Target, a DUF866 domain-containing protein from Panheteroptera: MVKIALNLTAEVENIVELYTSPEYEWNLKLRCTSCNEADDKWHAINPDEEVQGKGGPGSFNFQMKCKFCSNVSTIDIVKDSIRHITAKENGMIENQTIAVFDCRGVEPVAFDPQSDWIAKSEGGYTFESVDFGDDENGDAWFGYDDLAKVSVSVADLKGSFERV

Starting binder, a 90-residue minibinder: KYSKEKIRELYRVLLKKLILKYGLNAKRIRIFFEKAKKGDEITMNDVITELAKAAKEAGLSKEKTRELAREFSYLYDKNIPNIDEYLKEN

Predicted structure:
């Protein structure tokens, strides 16, 4: 089993904090570590979902069978690793870990932000339903802080993976 | 202070100018107002959200989309105190 961190970078305008809602599902593309083949399918992984492992101890958030080599793999989200990420004064989110995944037989290779994010503005307004777009790999959100009377944004949101 | 209908009219006047300036497709904006006419208040955040979608469809960069959002909010804040005079002239 390998622990893999998802690190985020982004440019922000008048946003101080970004995090996932309790309903958020992590959308990942995966590579099988047995045969090194990756499919082009996005997998939604819910930290509150339990899948009973066949012949193994405990349960997992996600399980799949590799369509190329038939190896069975699992992902479990380390719940106490899920964090709020914060912007620096320069308007950047710089390579901050937002979640850690326990992976067996598989590794994530791409992340799609999707929807159900929460953002807090410099002006103290909370955006409860931030959506980065309906396109694959949507990476930007634009809004308006009615308390501060200014536009806000999160743009060029990118994820990268790092073994920890 | 102002009726929901006057605020909506101000949005339309401002959007018409910005659609032309930024080369946006008016169809998305028109559909947005048709849906919202079912009794709901249209907020600045609602409009900026739809503007950002229209900007993406038109191929604007993220920097240009920020510029569009800032310009819309600026024009709104500038003209809302004198909305009656502004609408009469526009």
């Amino acid at each position: 089993m390998v622990k893999i961190a998802l690190n985020l970078t982004a440019e922000v305008e008048n946003i101080v904090e970004l995090y996932t809602s309790p309903e958020y599902e992590w959308n990942l593309k995966l590579r099988c570590t047995s045969c090194n083949e990756a499919d082009d399918k996005w997998h939604a992984i819910n930290p509150d979902e339990e899948v009973q492992g066949k012949g193994g101890p405990g349960s997992f958030n996600f399980q799949m069978k590799c369509k190329f080599c038939s190896n069975v793999s699992t992902i479990d989200i380390v719940k106490d690793s899920i964090r709020h990420i914060t912007a620096k004064e320069n308007g950047m989110i710089e390579n901050q870990t937002i979640a850690v995944f326990d992976c067996r037989g598989v590794e994530p290779v791409a992340f799609d932000p999707q929807s159900d994010w929460i953002a807090k503005s410099e002006g103290g307004y909370t955006f409860e339903s931030v959506d980065f777009g309906d396109d694959e790999n949507g990476d930007a959100w634009f809004g308006y802080d009615d308390l501060a009377k200014v536009s806000v944004s999160v743009a060029d949101l990118k994820g990268s993976f790092e073994r920890v | 202070k102002y009726s929901k209908e006057k605020i909506r009219e101000l949005y339309r006047v401002l959007l018409k100018k910005l659609i032309l300036k930024y080369g946006l497709n008016a169809k998305r904006i028109r559909i947005f107002f048709e849906k919202a006419k079912k009794g709901d208040e249209i907020t600045m955040n609602d409009v900026i959200t739809e503007l950002a979608k229209a900007a993406k469809e038109a191929g604007l960069s993220k920097e240009k989309t920020r510029e569009l959002a800032r310009e819309f909010s600026y024009l709104y804040d500038k003209n809302i105190p004198n909305i009656d005079e502004y609408l009469k002239e526009n």

The reported gains, losses and neutral effects, like the structures behind them, are computed rather than measured.

The binder lays helices 3 and 4 across the target's strands. In the middle, binder Met44, Ile48, Ala52, Thr65 and Ser73 cover target Phe142, Gly143 and Tyr144, while binder Asn45 hydrogen-bonds to the Tyr144 backbone. Around this patch, binder Lys56 forms a salt bridge with target Asp135, as does Lys62 with Asp139 and Asp156, Arg66 with Glu11, and Arg70 with Glu13. All substitutions are in the binder, and each candidate is built from and compared with the running best.

## Candidate 1

With p.Asp77Asn in helix 4, predicted affinity increases greatly. Asp77 only grazes target Tyr144 and Lys149, whereas asparagine hydrogen-bonds to Tyr144 and the Lys149 backbone. The amide can donate hydrogen bonds where the carboxylate cannot, which probably outweighs binder Arg66 losing its bond to the target Glu11 backbone. This becomes the running best.

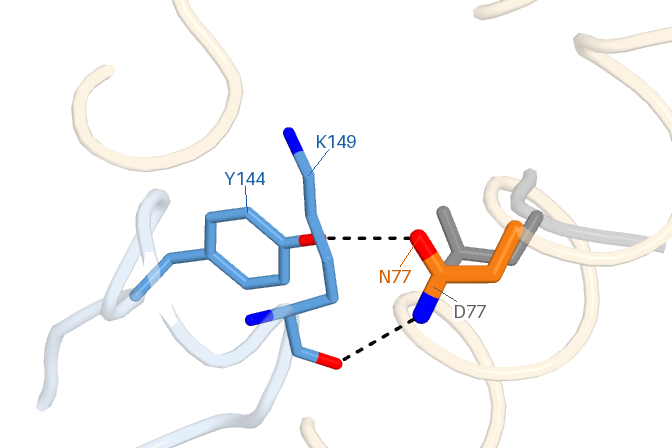
The p.Asp77Asn site, with the old side chain gray, the new one orange, and target Tyr144 and Lys149 blue. Each close-up shows one of several predicted models, with close polar atoms joined by dashes; some don't hold up in repeat predictions, and the text doesn't count them.

## Candidate 2

The substitution p.Arg70His, in helix 4, weakens predicted binding. Histidine rests against target Glu13 and hydrogen-bonds to it and Ser151, but arginine's salt bridge with Glu13 is gone. A mostly neutral ring seems an inadequate replacement for a positive charge here.

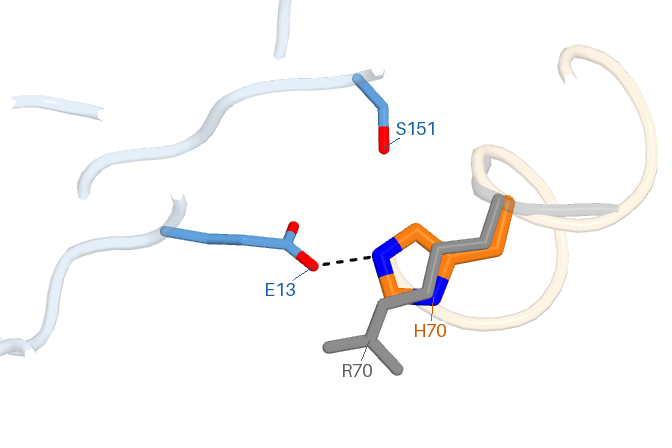
The p.Arg70His site beside target Glu13 and Ser151.

## Candidate 3

Together, p.Lys56Arg, p.Arg66Phe and p.Asn77Ser come out far behind in the prediction. Arg56 lies against target Phe142 instead of pairing with Asp135. Phe66 contacts target Glu13 and Ser151 through Ser153, but the salt bridges from binder positions 66 and 70 disappear. Ser77, apparently too short, holds no lasting contact. Any of these losses could contribute.

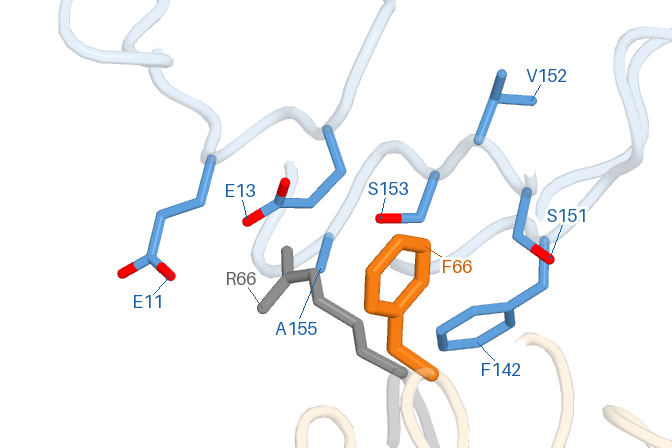
The p.Arg66Phe site among target Glu11, Glu13, Phe142 and Ser153.

## Candidate 4

Combining p.Arg66Ala, p.Ser73Thr and p.Asn77Tyr in helix 4 is expected to reduce affinity sharply. Ala66 gives up the polar links to target Glu11 and Ser153, and Thr73 only brushes target Tyr144, where serine packs. Tyr77 still bonds to Tyr144 but no longer to the target Lys149 backbone. Binder Glu63 also ends up near target Asp156, a possible repulsion. The individual costs cannot be separated.

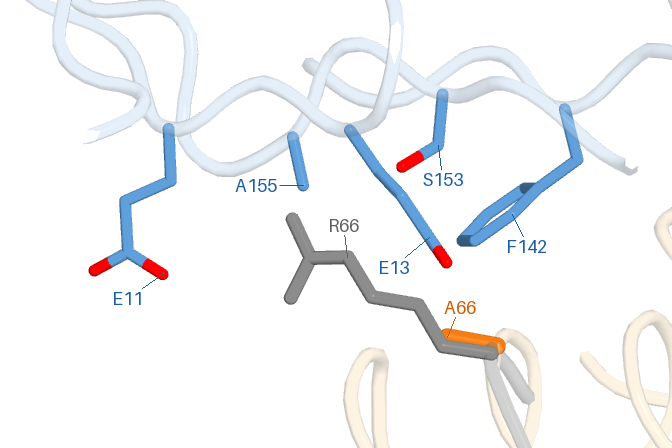
The p.Arg66Ala site facing target Glu11, Glu13, Phe142 and Ser153.

## Candidate 5

In helix 3, p.Met44Val is predicted to be tolerated, with essentially no change. Both side chains rest on target Tyr144, suggesting that methionine's extra length adds little. The running best keeps Met44.

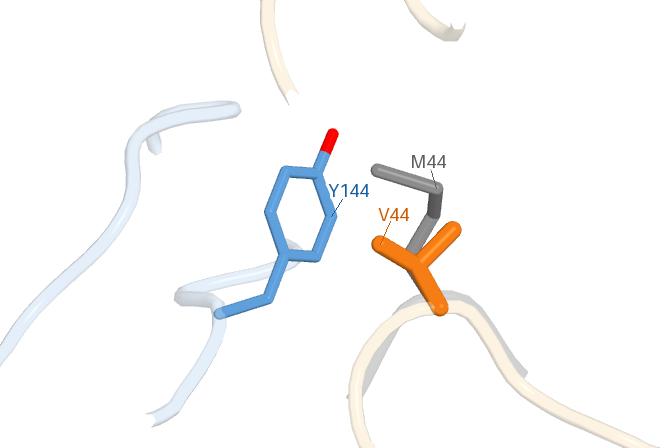
The p.Met44Val site next to target Tyr144.

## Candidate 6

On its own, p.Arg66Phe makes predicted binding much weaker. The ring keeps contact with target Glu13 and Phe142 and extends along Ser151 to Ser153, while binder Ala69 and Ser73 gain hydrogen bonds to Ser151. However, the salt bridge to target Glu11 and hydrogen bond to Ser153 vanish, and binder Arg70 loses its pairing with Glu13. Extra packing apparently cannot replace charge complementarity.

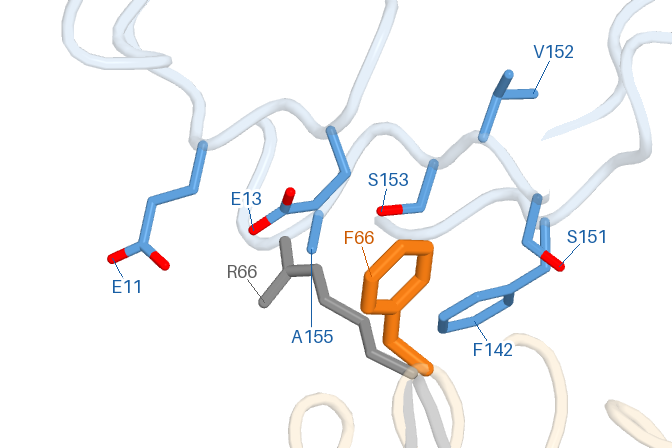
The p.Arg66Phe site with target Glu11, Glu13, Phe142 and Ser151 to Ser153.

## Candidate 7

Predicted affinity is about unchanged by p.Leu20Lys. Neither residue engages the target steadily from helix 1, and binder Arg66 comes off target Phe142 at no evident cost. The substitution is not kept.

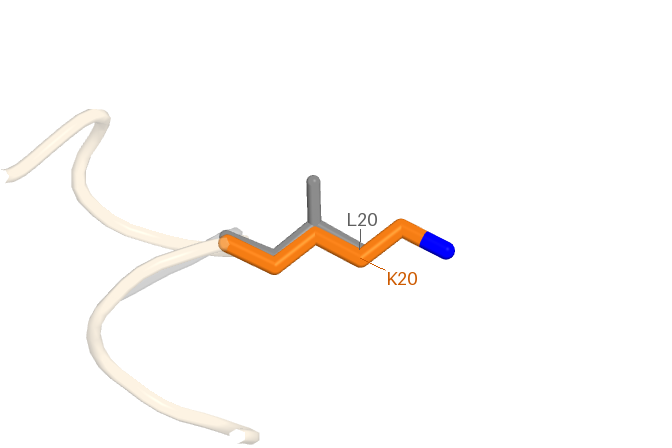
The p.Leu20Lys site, with no target residue near enough to draw.

## Candidate 8

The set p.Ile48Leu, p.Thr65Trp and p.Ser73Tyr is predicted to be severely damaging. Leu48 retains only Gly143 of isoleucine's target contacts, Trp65 stays on target Phe142, and Tyr73 leaves target Tyr144 for Phe142, Ser151 and the Gly143 backbone. The binder shifts, and its Lys56 loses target Asp135. The added bulk may prevent the helices from seating as before.

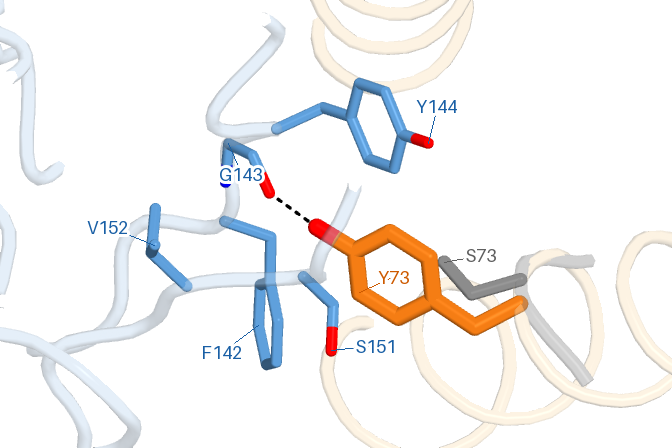
The p.Ser73Tyr site near target Phe142, Gly143, Tyr144 and Ser151, with the old binder laid onto the new pose.

## Candidate 9

The helix 3 substitutions p.Met44Val, p.Asn45Ser and p.Ile48Val come out ahead in the prediction. Val44 stays on target Tyr144, while Ser45 keeps the bond to its backbone and now packs against it too. Val48 releases Tyr144 but still covers target Phe142 and Gly143, and binder Thr49 gains a hydrogen bond to the Phe142 backbone. Smaller side chains plausibly let the helix settle against the strand. Val44 alone is neutral, which points toward the other substitutions or a joint effect. All three enter the running best.

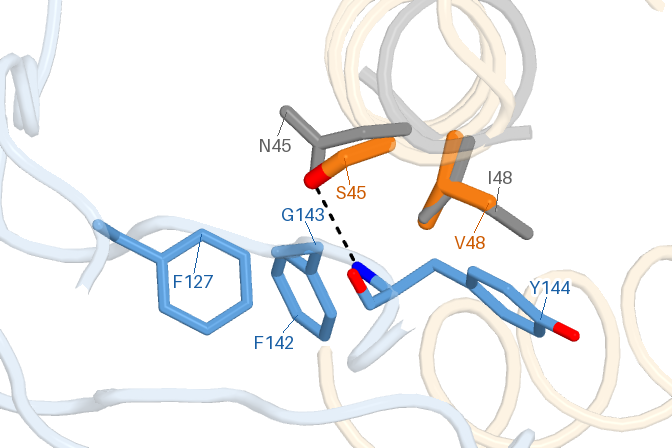
The p.Asn45Ser and p.Ile48Val sites along target Phe142, Gly143 and Tyr144.

## Candidate 10

With p.Lys62Glu in helix 4, predicted affinity decreases. Lysine's salt bridges to target Asp139 and Asp156 give way to a negative charge near target Glu11 and Asp156. New packing against Ala155 and Asp156 and a bond to the Asp156 backbone seem insufficient to offset the charge reversal.

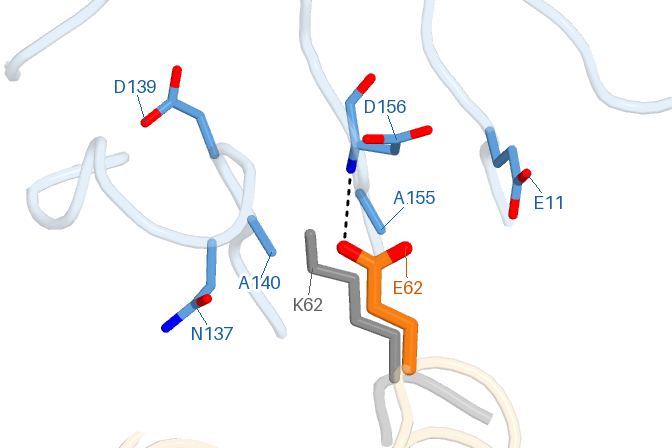
The p.Lys62Glu site among target Glu11, Asp139, Ala155 and Asp156.

## Candidate 11

For p.Arg66Leu, p.Arg70Ile and p.Asn77Gln, predicted binding is far weaker. Leu66 still touches target Phe142 and Ile70 skims target Ser151, but neither can pair with Glu11 or Glu13. Gln77 keeps the hydrogen bond to target Tyr144 while losing the packing there and the Lys149 backbone bond. Lost charge is a likely contributor, though it is not isolated.

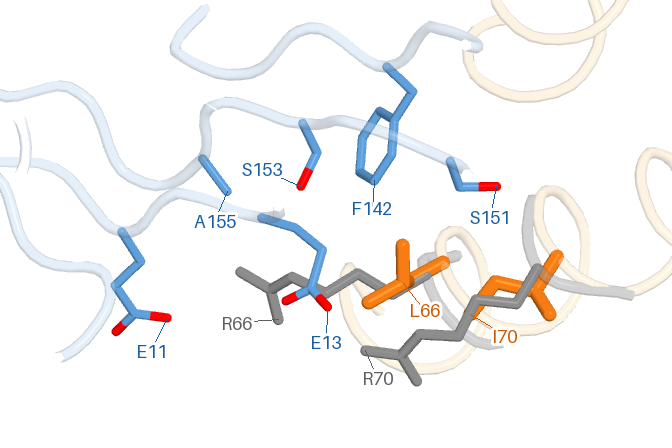
The p.Arg66Leu and p.Arg70Ile sites opposite target Glu11, Glu13, Phe142 and Ser151.

## Candidate 12

Introducing p.Val44Leu, p.Val48Phe and p.Lys56Gln lowers predicted affinity substantially. Leu44 and Phe48 both contact target Tyr144, as does binder Tyr76, yet binder Ser45 and Thr49 lose their hydrogen bonds to the target backbone. Larger side chains may be propping helix 3 away. Gln56 also forfeits the salt bridge to target Asp135.

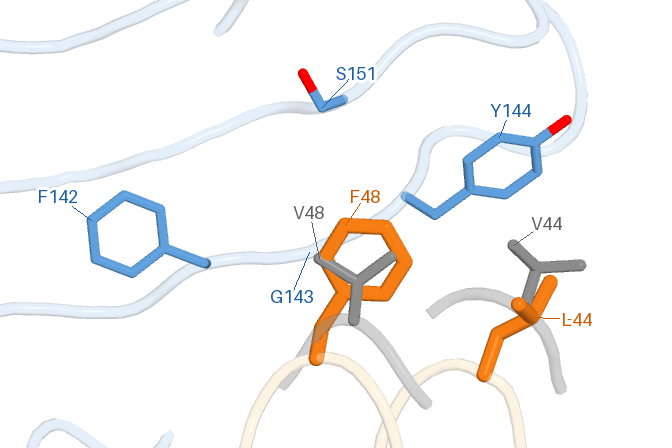
The p.Val48Phe and p.Val44Leu sites over target Phe142, Gly143 and Tyr144.

## Candidate 13

The combination of p.Val44Ala, p.Ala52Lys and p.Lys56Tyr falls far behind in the prediction. No reliable bound arrangement emerges, so new contacts cannot explain the result. In the running best, these positions meet target Tyr144, Phe142 and Asp135, respectively. Crowding at Phe142 and loss of the Asp135 pairing are possible causes.

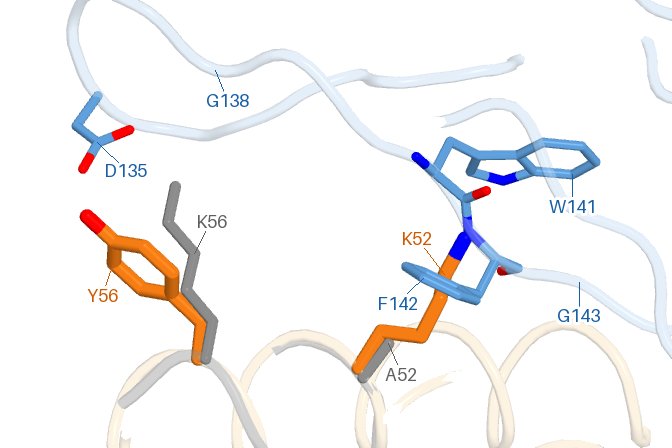
The p.Lys56Tyr and p.Ala52Lys sites near target Asp135 and Phe142, with the variant laid onto the earlier design's pose.

## Candidate 14

Making p.Lys62Arg, p.Arg66Lys and p.Ala69Val is expected to reduce affinity. Arg62 keeps the bridges to target Asp139 and Asp156 and takes over Glu11, while Lys66 retains only packing against target Phe142. Val69 also meets Phe142, whereas alanine just grazes target Ser151. Binder Arg28 gains a salt bridge to target Glu136, but binder Lys56 loses Asp135. These mixed changes reveal no single cause, although preserving charge is evidently not enough.

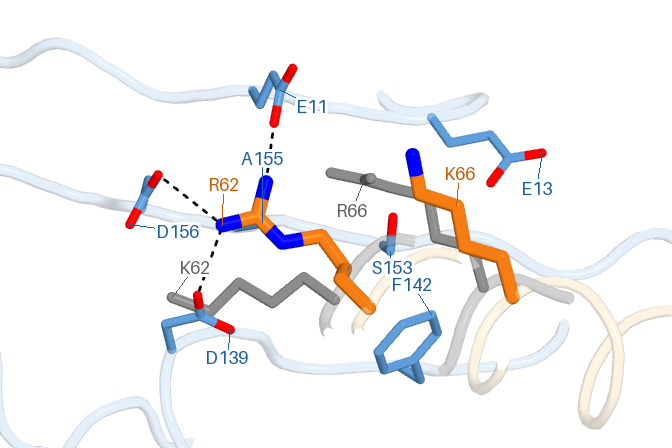
The p.Lys62Arg and p.Arg66Lys sites with target Glu11, Asp139, Phe142 and Asp156.

## Candidate 15

The single substitution p.Ser45Trp is predicted to be highly damaging. Tryptophan reaches target Phe127, Trp141 and Gly143, and binder Arg66 regains a bond to target Ser153. But serine's bond to the Tyr144 backbone is lost, along with binder Thr49's to the Phe142 backbone. Close hydrogen bonding along this target strand appears more valuable than a large hydrophobic contact.

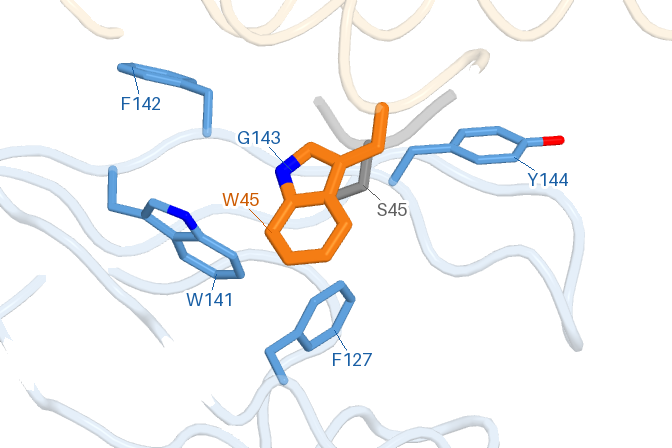
The p.Ser45Trp site beside target Phe127 and Trp141 to Tyr144.

## Candidate 16

After p.Ala52Leu, p.Lys62His and p.Arg66Thr, predicted affinity drops steeply. The binder cannot be placed with confidence, leaving the reason uncertain. The substitutions remove the charges that pair with target Glu11, Asp139 and Asp156, and enlarge a residue lying against target Phe142.

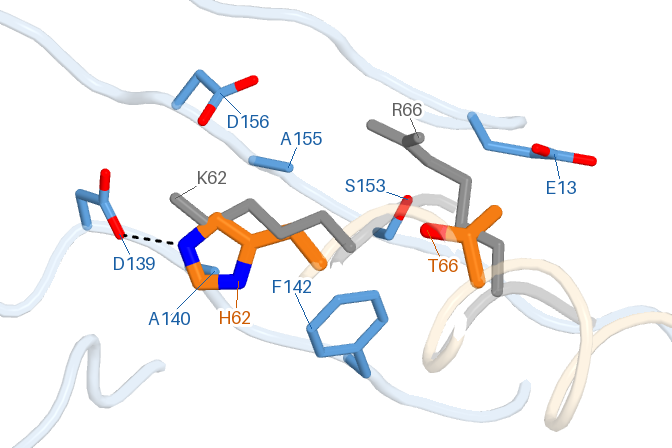
The p.Lys62His and p.Arg66Thr sites with target Glu13, Asp139, Phe142 and Asp156.

## Candidate 17

In helix 4, p.Ala69Arg gives much weaker predicted binding. Alanine makes only glancing contact with target Ser151, and the arginine variant has no dependable modelled placement. There may be too little room for a long side chain, however acidic the surroundings.

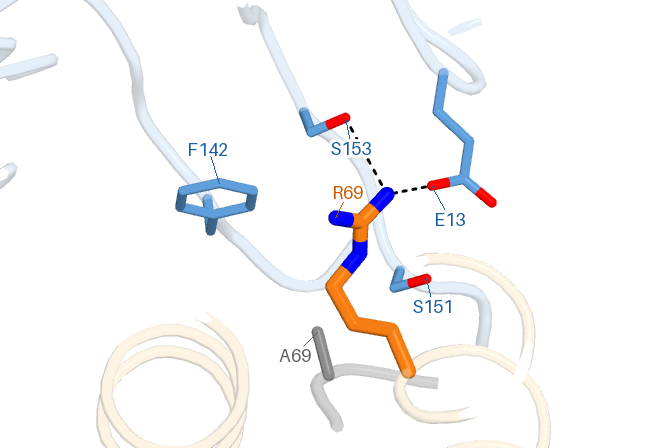
The p.Ala69Arg site with target Glu13, Phe142, Ser151 and Ser153.

## Candidate 18

Jointly, p.Val44Ile, p.Val48Leu and p.Lys56Glu cause a large decrease in predicted affinity. Ile44 remains on target Tyr144, Leu48 trades target Phe142 for Tyr144, and binder Ser45 stops packing there. Glu56 has no stable partner, whereas lysine pairs with target Asp135. Both altered packing and reversed charge may matter.

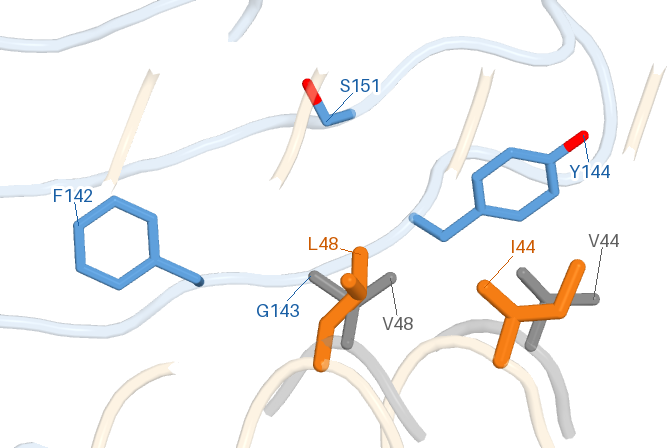
The p.Val48Leu and p.Val44Ile sites against target Phe142, Gly143 and Tyr144.

## Final design

The overall best is candidate 9: KYSKEKIRELYRVLLKKLILKYGLNAKRIRIFFEKAKKGDEITVSDVVTELAKAAKEAGLSKEKTRELAREFSYLYNKNIPNIDEYLKEN

It carries p.Met44Val, p.Asn45Ser, p.Ile48Val and p.Asp77Asn. Its predicted binding is much stronger than the starting design's, and its interface is modelled with confidence.

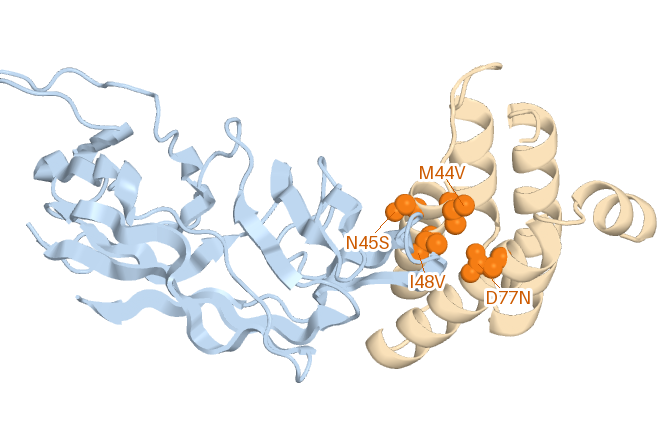
The final complex, with the target pale blue, the binder pale orange, and side chains that differ from the start as orange spheres.

## What this target wants

The predictions favor compact side chains over target Phe142, Gly143 and Tyr144. Binder Val44, Val48, Ala52, Thr65 and Ser73 supply the packing, with methionine also tolerated at 44, while Ser45 and Thr49 hydrogen-bond to the target backbone. At binder position 77 they favor asparagine, which links target Tyr144 and the Lys149 backbone.

Around this centre, they favor positive residues matched to the target's acids: binder Lys62 with Asp139 and Asp156, Arg66 with Glu11, and Arg70 with Glu13. Binder Lys53 and Lys56 pair with target Asp134 and Asp135, though the former is untested and the latter is changed only in combinations.

The predictions argue against removing or reversing the charges at binder positions 62, 66 and 70, and against bulky residues at 45 and 69. Bulk at 48, 52, 65 and 73 also looks unfavorable, on the less direct evidence of combined substitutions.